# Editing a nanobody against the lectin domain of human CLEC20A

How do you cover a surface that mixes greasy side chains with charges of both signs? That is the problem at this site on the C-type lectin domain of human putative C-type lectin domain family 20 member A (CLEC20A). A helix presents leucines and an arginine, while neighboring strands and loops offer aspartates, serines and backbone groups.

Target sequence: ISGQTFMRFDQVMTWSSALLYCRSHHTDLADLQMVTDETGKEALRSIMSETEAWIGLYLNANSGSLSWSSDLGASIPSWLQVPMMVRGLCTALGIYMTYSPKVYSVNCSSLLPFFCF

Starting nanobody (VHH): EVQLVESGGGVVQPGGSLRLSCAASGSLSSLFPLYWYRQAAGIERELIATIDSRGDPIYVDSVKGRFTISRDNSENTMYLQMNSLRAEDTGLYYCAARPRGSRSPPGYWGQGTLVTVSS

Predicted structure:
Amino acid sequence: ISGQTFMRFDQVMTWSSALLYCRSHHTDLADLQMVTDETGKEALRSIMSETEAWIGLYLNANSGSLSWSSDLGASIPSWLQVPMMVRGLCTALGIYMTYSPKVYSVNCSSLLPFFCF
Amino acid sequence: EVQLVESGGGVVQPGGSLRLSCAASGSLSSLFPLYWYRQAAGIERELIATIDSRGDPIYVDSVKGRFTISRDNSENTMYLQMNSLRAEDTGLYYCAARPRGSRSPPGYWGQGTLVTVSS
Repeated sequence: ISGQTFMRFDQVMTWSSALLYCRSHHTDLADLQMVTDETGKEALRSIMSETEAWIGLYLNANSGSLSWSSDLGASIPSWLQVPMMVRGLCTALGIYMTYSPKVYSVNCSSLLPFFCF
Repeated sequence: EVQLVESGGGVVQPGGSLRLSCAASGSLSSLFPLYWYRQAAGIERELIATIDSRGDPIYVDSVKGRFTISRDNSENTMYLQMNSLRAEDTGLYYCAARPRGSRSPPGYWGQGTLVTVSS
């Protein structure tokens, strides 16, 4: 849990380009499955900003279910409220109400910063 | 220990095609994501394509539309179909894999197969 390290990159990219960057230089787009306690959420918040940033949760078109691009499972932490996802939308993490981390659905072709792990 | 072995490299004229293979010594289904990298002389190795466990491919812009990554789990082999080859595609092509469940960068690498696009 406390061993999970996330890195923010401010260079804006589409979701797929960000995924390729993370897979090229790190492991993958951020996989939040292990962020289940307040220590982990605070560590994540410490690297967030007002601008939303891509994470690895996406809609698997074949199964119709949400999955992590890391291929490490499909569990979603209970605190993570994921909006309705349809084809063409990807997930980004941002700050809601100036404090709480929140997942947003954003067109995958948008240019956003991103988190790797 | 899983071993990855690339084959299919060679010399080809611009505009030509090659199909690279990456054979795994173990079950391909236990290795995800799967990756193709290339390395031109004097340059850092670059990721060019990946394919995940559900078979969804992602490509860098420089190869999108020309290269196709695929996999055949029954043969424990991943492929890279390269069309419309250009001189800048010359380099050593590696396949790589991350063990399923690993939170680390890819740990299994092939030895590479050389692709030369001569003008």

Every binding verdict here comes from a prediction, and the structures too are computed rather than measured. Numbering is sequential along each chain and follows no antibody scheme. Each trial is made on, and compared with, the best design so far, called the parent sequence.

## Trial 1: Pro33Glu

Binder Pro33, in CDR1, rests against target Arg23. The predicted binding call for Pro33Glu is a large loss, so the parent sequence stands. No reliable bound arrangement emerges. Glutamate beside arginine looks attractive, but target Asp28 is also nearby, and the cost of burying an acid may outweigh any pairing.

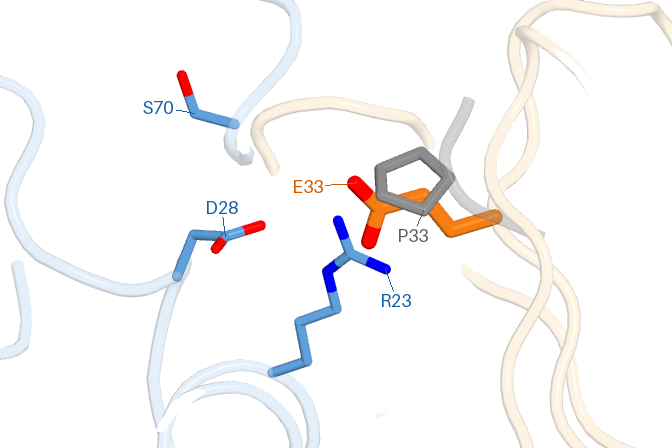
Pro33Glu with target Arg23, Asp28 and Ser70; close-ups show the old side chain in gray, the new in orange and target residues in blue. Dashes in these pictures mark polar contacts in a single prediction; the description keeps to bonds found in a majority of the models.

## Trial 2: Arg54Ser

Binder Arg54, in CDR2, hydrogen-bonds to target Tyr58 and lies against it and Asn60. The binder bearing Arg54Ser is predicted to stick about as well as the parent sequence, and the edit is not kept. Ser54 uses its backbone to bond to target Asn62, which may offset the lost contacts.

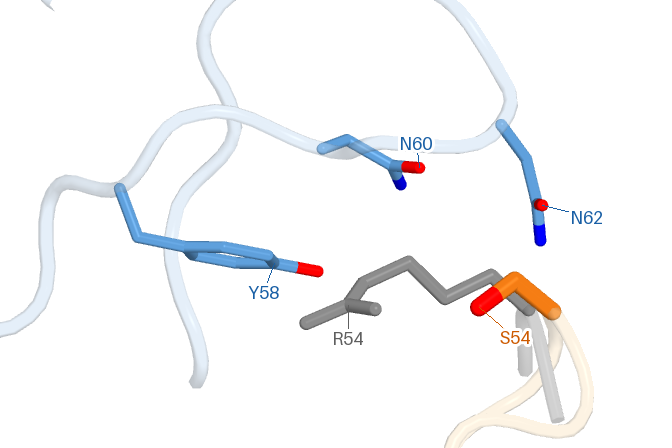
Arg54Ser with target Tyr58, Asn60 and Asn62.

## Trial 3: Arg54Gln/Ser102Leu

The same arginine changes along with CDR3 Ser102, which only grazes target Leu72. Predicted affinity falls, and the pair is dropped. Gln54 finds no lasting partner, and Leu102 still only grazes Leu72. Binder Pro33 also loses target Arg23, and binder Arg103 its backbone bond to target Thr27. This suggests a wider disturbance, though neither edit can be singled out.

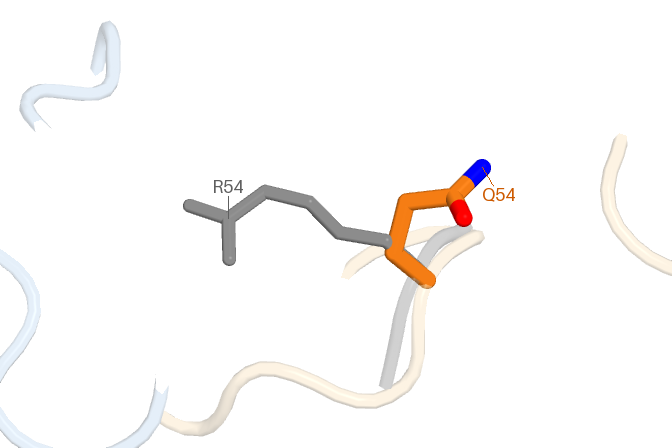
Arg54Gln, with the old binder laid onto the new pose and no target residue close enough to draw.

## Trial 4: Phe32Tyr/Ile58Val

Consider Phe32Tyr/Ile58Val, where CDR1 Phe32 leans on target Asp71 and CDR2 Ile58 covers target Leu19 and Leu20. The pair improves predicted binding and becomes part of the parent sequence.

Tyr32 still leans on Asp71, while Val58 keeps both leucines and adds target Ser16. Binder Arg54 leaves target Asn60 and gains a salt bridge to Asp71, and binder Arg103 loses a hydrogen bond to target Gln4. The binder may be settling into a better fit, but the credit belongs to the pair.

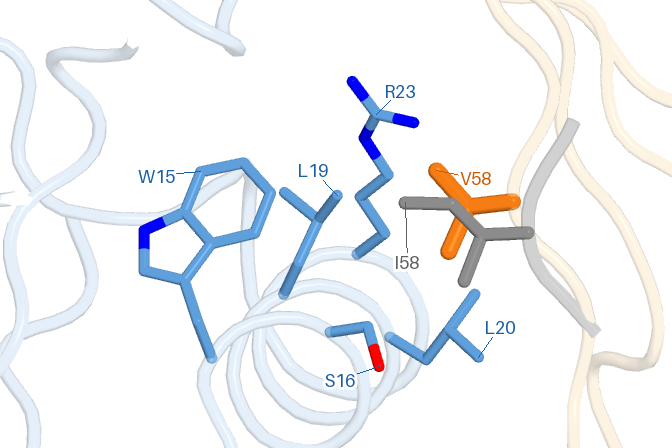
Ile58Val with target Trp15, Ser16, Leu19, Leu20 and Arg23.

## Trial 5: Ser102Leu

Binder Ser102 now has no persistent contact with the target. The calculations indicate that Ser102Leu alone disfavors complex formation, so it is dropped. Leucine finds no partner either, and the contacts do not explain the loss.

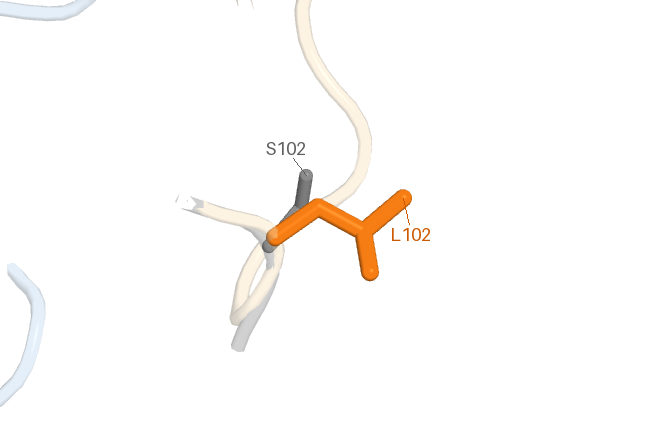
Ser102Leu, with no target residue close enough to draw.

## Trial 6: Thr50Asn/Tyr59Gly

In CDR2, Thr50 sits against target Arg23 and hydrogen-bonds to it, while Tyr59 skims target Leu20. The computed call is a large loss, and the parent sequence stays. The variant cannot be placed on the target with confidence. Asparagine may fit Arg23 poorly, or glycine may loosen the binder's backbone; this trial cannot separate the two.

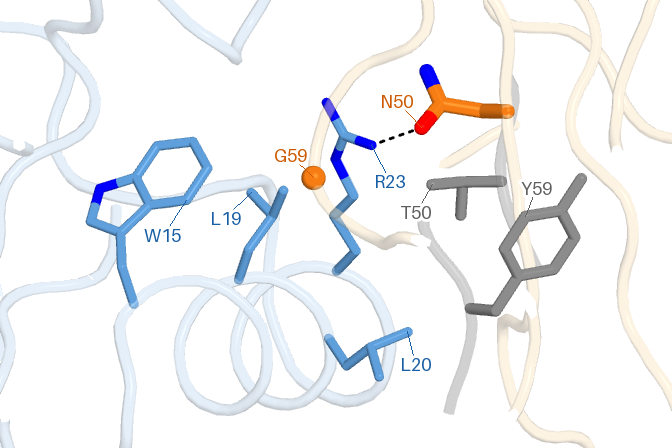
Thr50Asn/Tyr59Gly with target Trp15, Leu19, Leu20 and Arg23.

## Trial 7: Thr50Arg/Gly101Asp

Binder Thr50, the partner of target Arg23, now changes with CDR3 Gly101, which brushes target Leu72. This binder is predicted to stick far worse than the parent sequence and is discarded. Again there is no trustworthy pose. A bulky cation facing Arg23 is a plausible cause, and both Thr50 variants give up a small hydroxyl side chain, but Asp101 could also contribute.

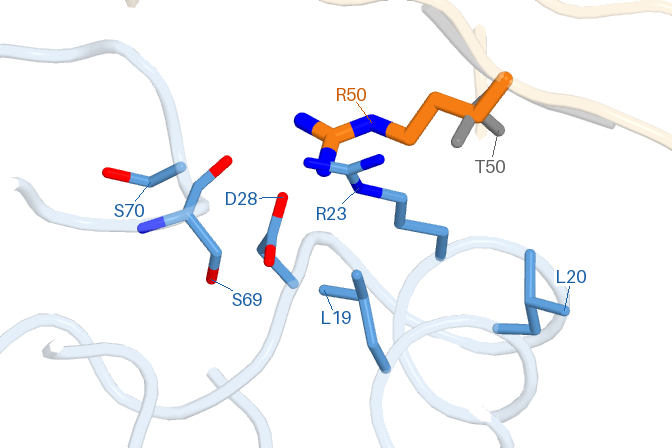
Thr50Arg, laid onto the earlier design's pose, with target Leu19, Leu20, Arg23, Asp28, Ser69 and Ser70.

## Trial 8: Pro33Leu

Leucine replaces the binder proline that rests on target Arg23. Predicted affinity rises, and Pro33Leu joins the parent sequence. Leu33 keeps that contact, and binder Arg54 gains a hydrogen bond to the backbone of target Ser69. Leucine probably suits the hydrocarbon stretch of Arg23, and removing proline may let the loops adjust.

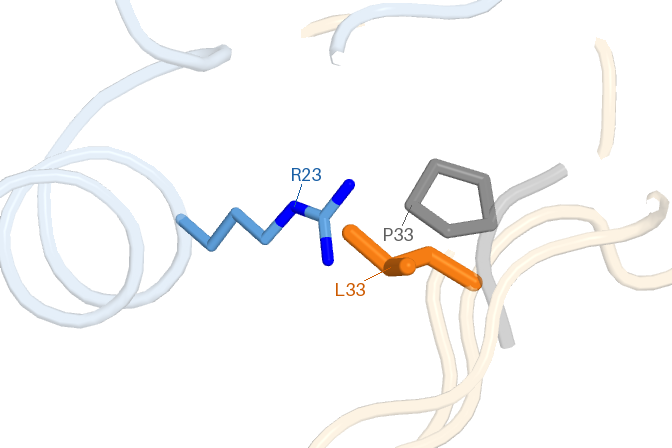
Pro33Leu with target Arg23.

## Trial 9: Asp52Asn

CDR2 Asp52 now sits close to target Asp71, acid beside acid. Consider the neutral replacement, Asp52Asn: it worsens predicted binding and is not kept. Asn52 hardly reaches Asp71, and binder Arg54 loses its bonds to the backbone of target Trp68 and Ser69. The aspartate may help position Arg54, a benefit that could outweigh the repulsion.

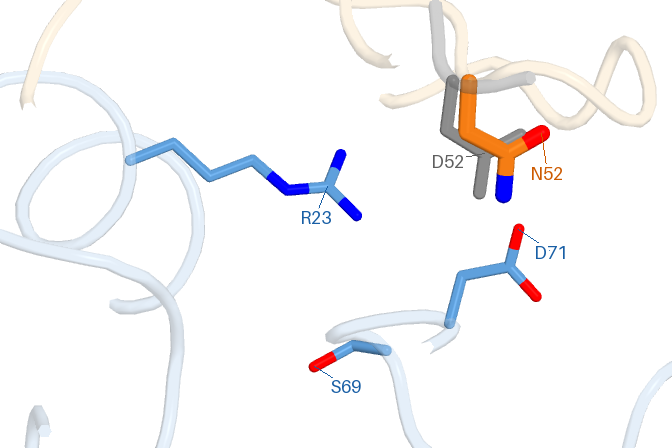
Asp52Asn with target Arg23, Ser69 and Asp71.

## Trial 10: Ser53Tyr

CDR2 Ser53 hydrogen-bonds to target Asp71. By calculation, Ser53Tyr disfavors the complex, so serine stays. Tyr53 keeps a hydrogen bond and adds packing against Asp71, but binder Arg54 loses the backbone of target Ser69. The ring may crowd its neighbor.

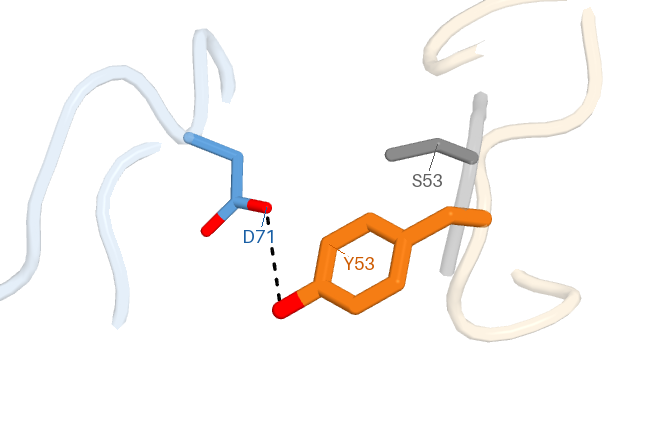
Ser53Tyr with target Asp71.

## Trial 11: Tyr32Phe

Binder Tyr32 now lies against target Ser70 and Asp71 and hydrogen-bonds to the Ser70 backbone. The predicted call for reverting it is no change, and the parent sequence keeps tyrosine. Phe32 retains the packing without the bond, so the hydroxyl seems dispensable. That hints that Ile58Val mattered more in trial 4, although the background has since changed.

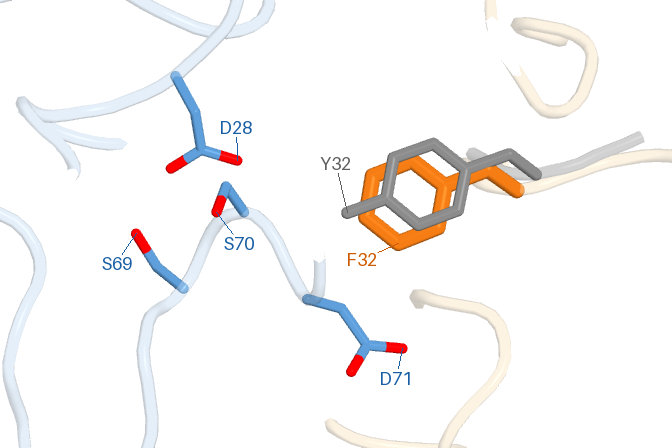
Tyr32Phe with target Asp28, Ser69, Ser70 and Asp71.

## Trial 12: Arg54Leu/Tyr59Lys

Binder Arg54 forms a salt bridge with target Asp71 and bonds to the backbone of Trp68 and Ser69, while binder Tyr59 skims target Ser16 and Leu20. With both edits, the binder is expected to stick far worse, and neither is kept.

Leu54 makes only glancing contacts, as does Lys59. Binder Tyr32 and Tyr35 lose their hydrogen bonds to the target backbone. Leucine's inability to replace arginine's polar bonds is a likely cause, though lysine may share the blame.

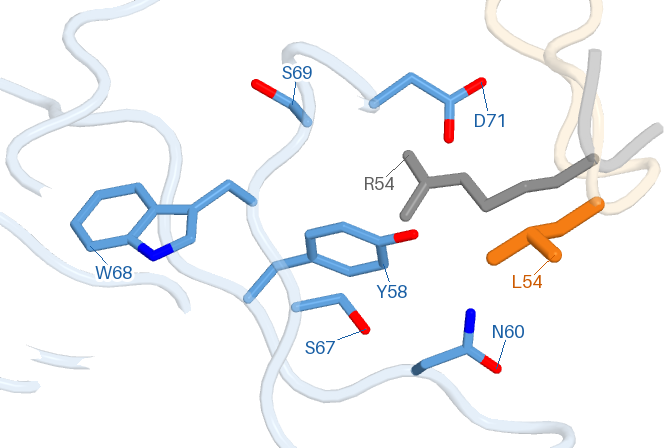
Arg54Leu with target Tyr58, Asn60, Ser67, Trp68, Ser69 and Asp71.

## Trial 13: Arg98Val/Ser104Val

In CDR3, Arg98 hydrogen-bonds to the backbone of target Arg23, His26 and Thr27, while Ser104 just reaches His26. The variant shows a predicted affinity loss and is set aside. Val104 gains packing on target Ser24 and His25, but Val98 holds nothing steadily, and binder Leu47 loses Ser24. The new packing apparently cannot replace arginine's bonds, though neither edit is tested alone.

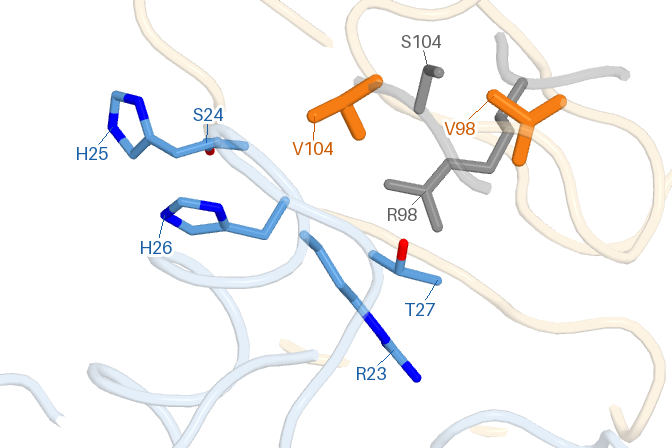
Arg98Val/Ser104Val with target Arg23, Ser24, His25, His26 and Thr27.

## Trial 14: Leu33Glu

Consider Leu33Glu, which replaces the binder leucine lying against target Arg23. It greatly worsens predicted binding, so leucine stays. As in trial 1, no dependable pose results. The same outcome from both proline and leucine suggests that the trouble is the glutamate itself.

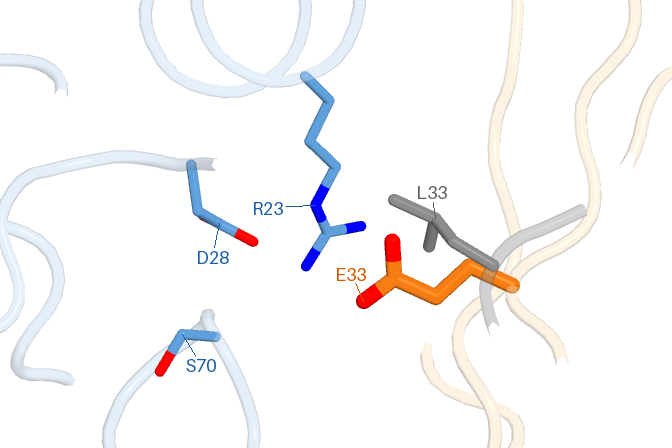
Leu33Glu with target Arg23, Asp28 and Ser70.

## Trial 15: Arg54Leu

Binder Arg54, which holds target Trp68, Ser69 and Asp71, now changes alone. The calculations indicate that Arg54Leu strongly disfavors the complex, and it is rejected. Leu54 merely brushes target Asn60 and Asp71, and binder Tyr35 loses its bond to the target Arg23 backbone. A salt bridge gained between binder Arg98 and target Asp28 does not compensate.

This edit is therefore enough to produce a loss like that of trial 12. Serine may have been tolerated because it is small and polar, or because Arg54 had not yet engaged Asp71.

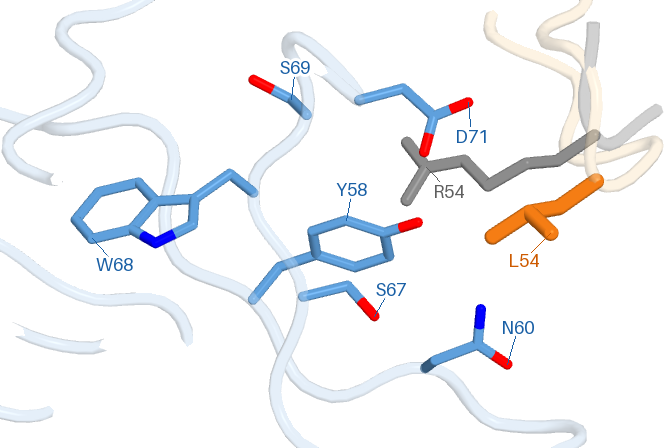
Arg54Leu with target Tyr58, Asn60, Ser67, Trp68, Ser69 and Asp71.

## Trial 16: Ser104Asn

CDR3 Ser104 has only marginal contact with target His26. The predicted call for Ser104Asn is no change, and the parent sequence stands. Asn104 is equally marginal, as might be expected of a polar swap at the rim.

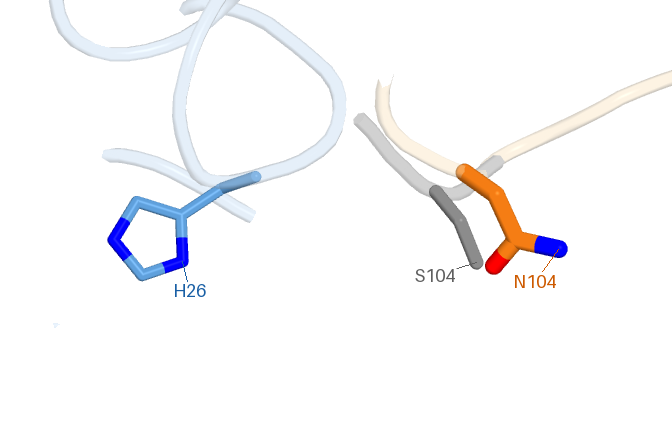
Ser104Asn with target His26.

## The resulting design: Phe32Tyr/Pro33Leu/Ile58Val

The best design is that of trial 8. It is predicted to bind far better than the start, with moderate confidence in the modelled interface.

Final sequence: EVQLVESGGGVVQPGGSLRLSCAASGSLSSLYLLYWYRQAAGIERELIATIDSRGDPVYVDSVKGRFTISRDNSENTMYLQMNSLRAEDTGLYYCAARPRGSRSPPGYWGQGTLVTVSS

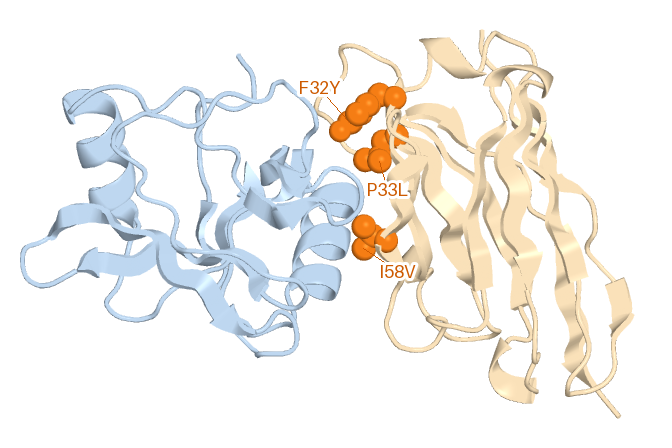
The whole final complex, with the target in pale blue, the binder in pale orange and side chains that differ from the start as orange spheres.

## What this target wants from a binder

On the target helix, the predictions favor uncharged side chains. Binder Leu33, Tyr35 and Thr50 surround target Arg23, while binder Val58 and Leu47 cover the helix leucines. Avoid glutamate at binder position 33. Thr50 looks worth keeping, although it is only changed in paired edits.

Beside the helix, the predictions favor arginines that bond to the target backbone. Binder Arg54 reaches target Trp68 and Ser69 and pairs with Asp71, apparently helped by an acid at binder position 52 and a small serine at 53. On less direct evidence, binder Arg98 serves similarly around target Thr27. Hydrophobic replacements for these arginines are best avoided.

Elsewhere on the binder, the predictions accept tyrosine or phenylalanine at 32 and serine or asparagine at 104, but disfavor leucine at 102.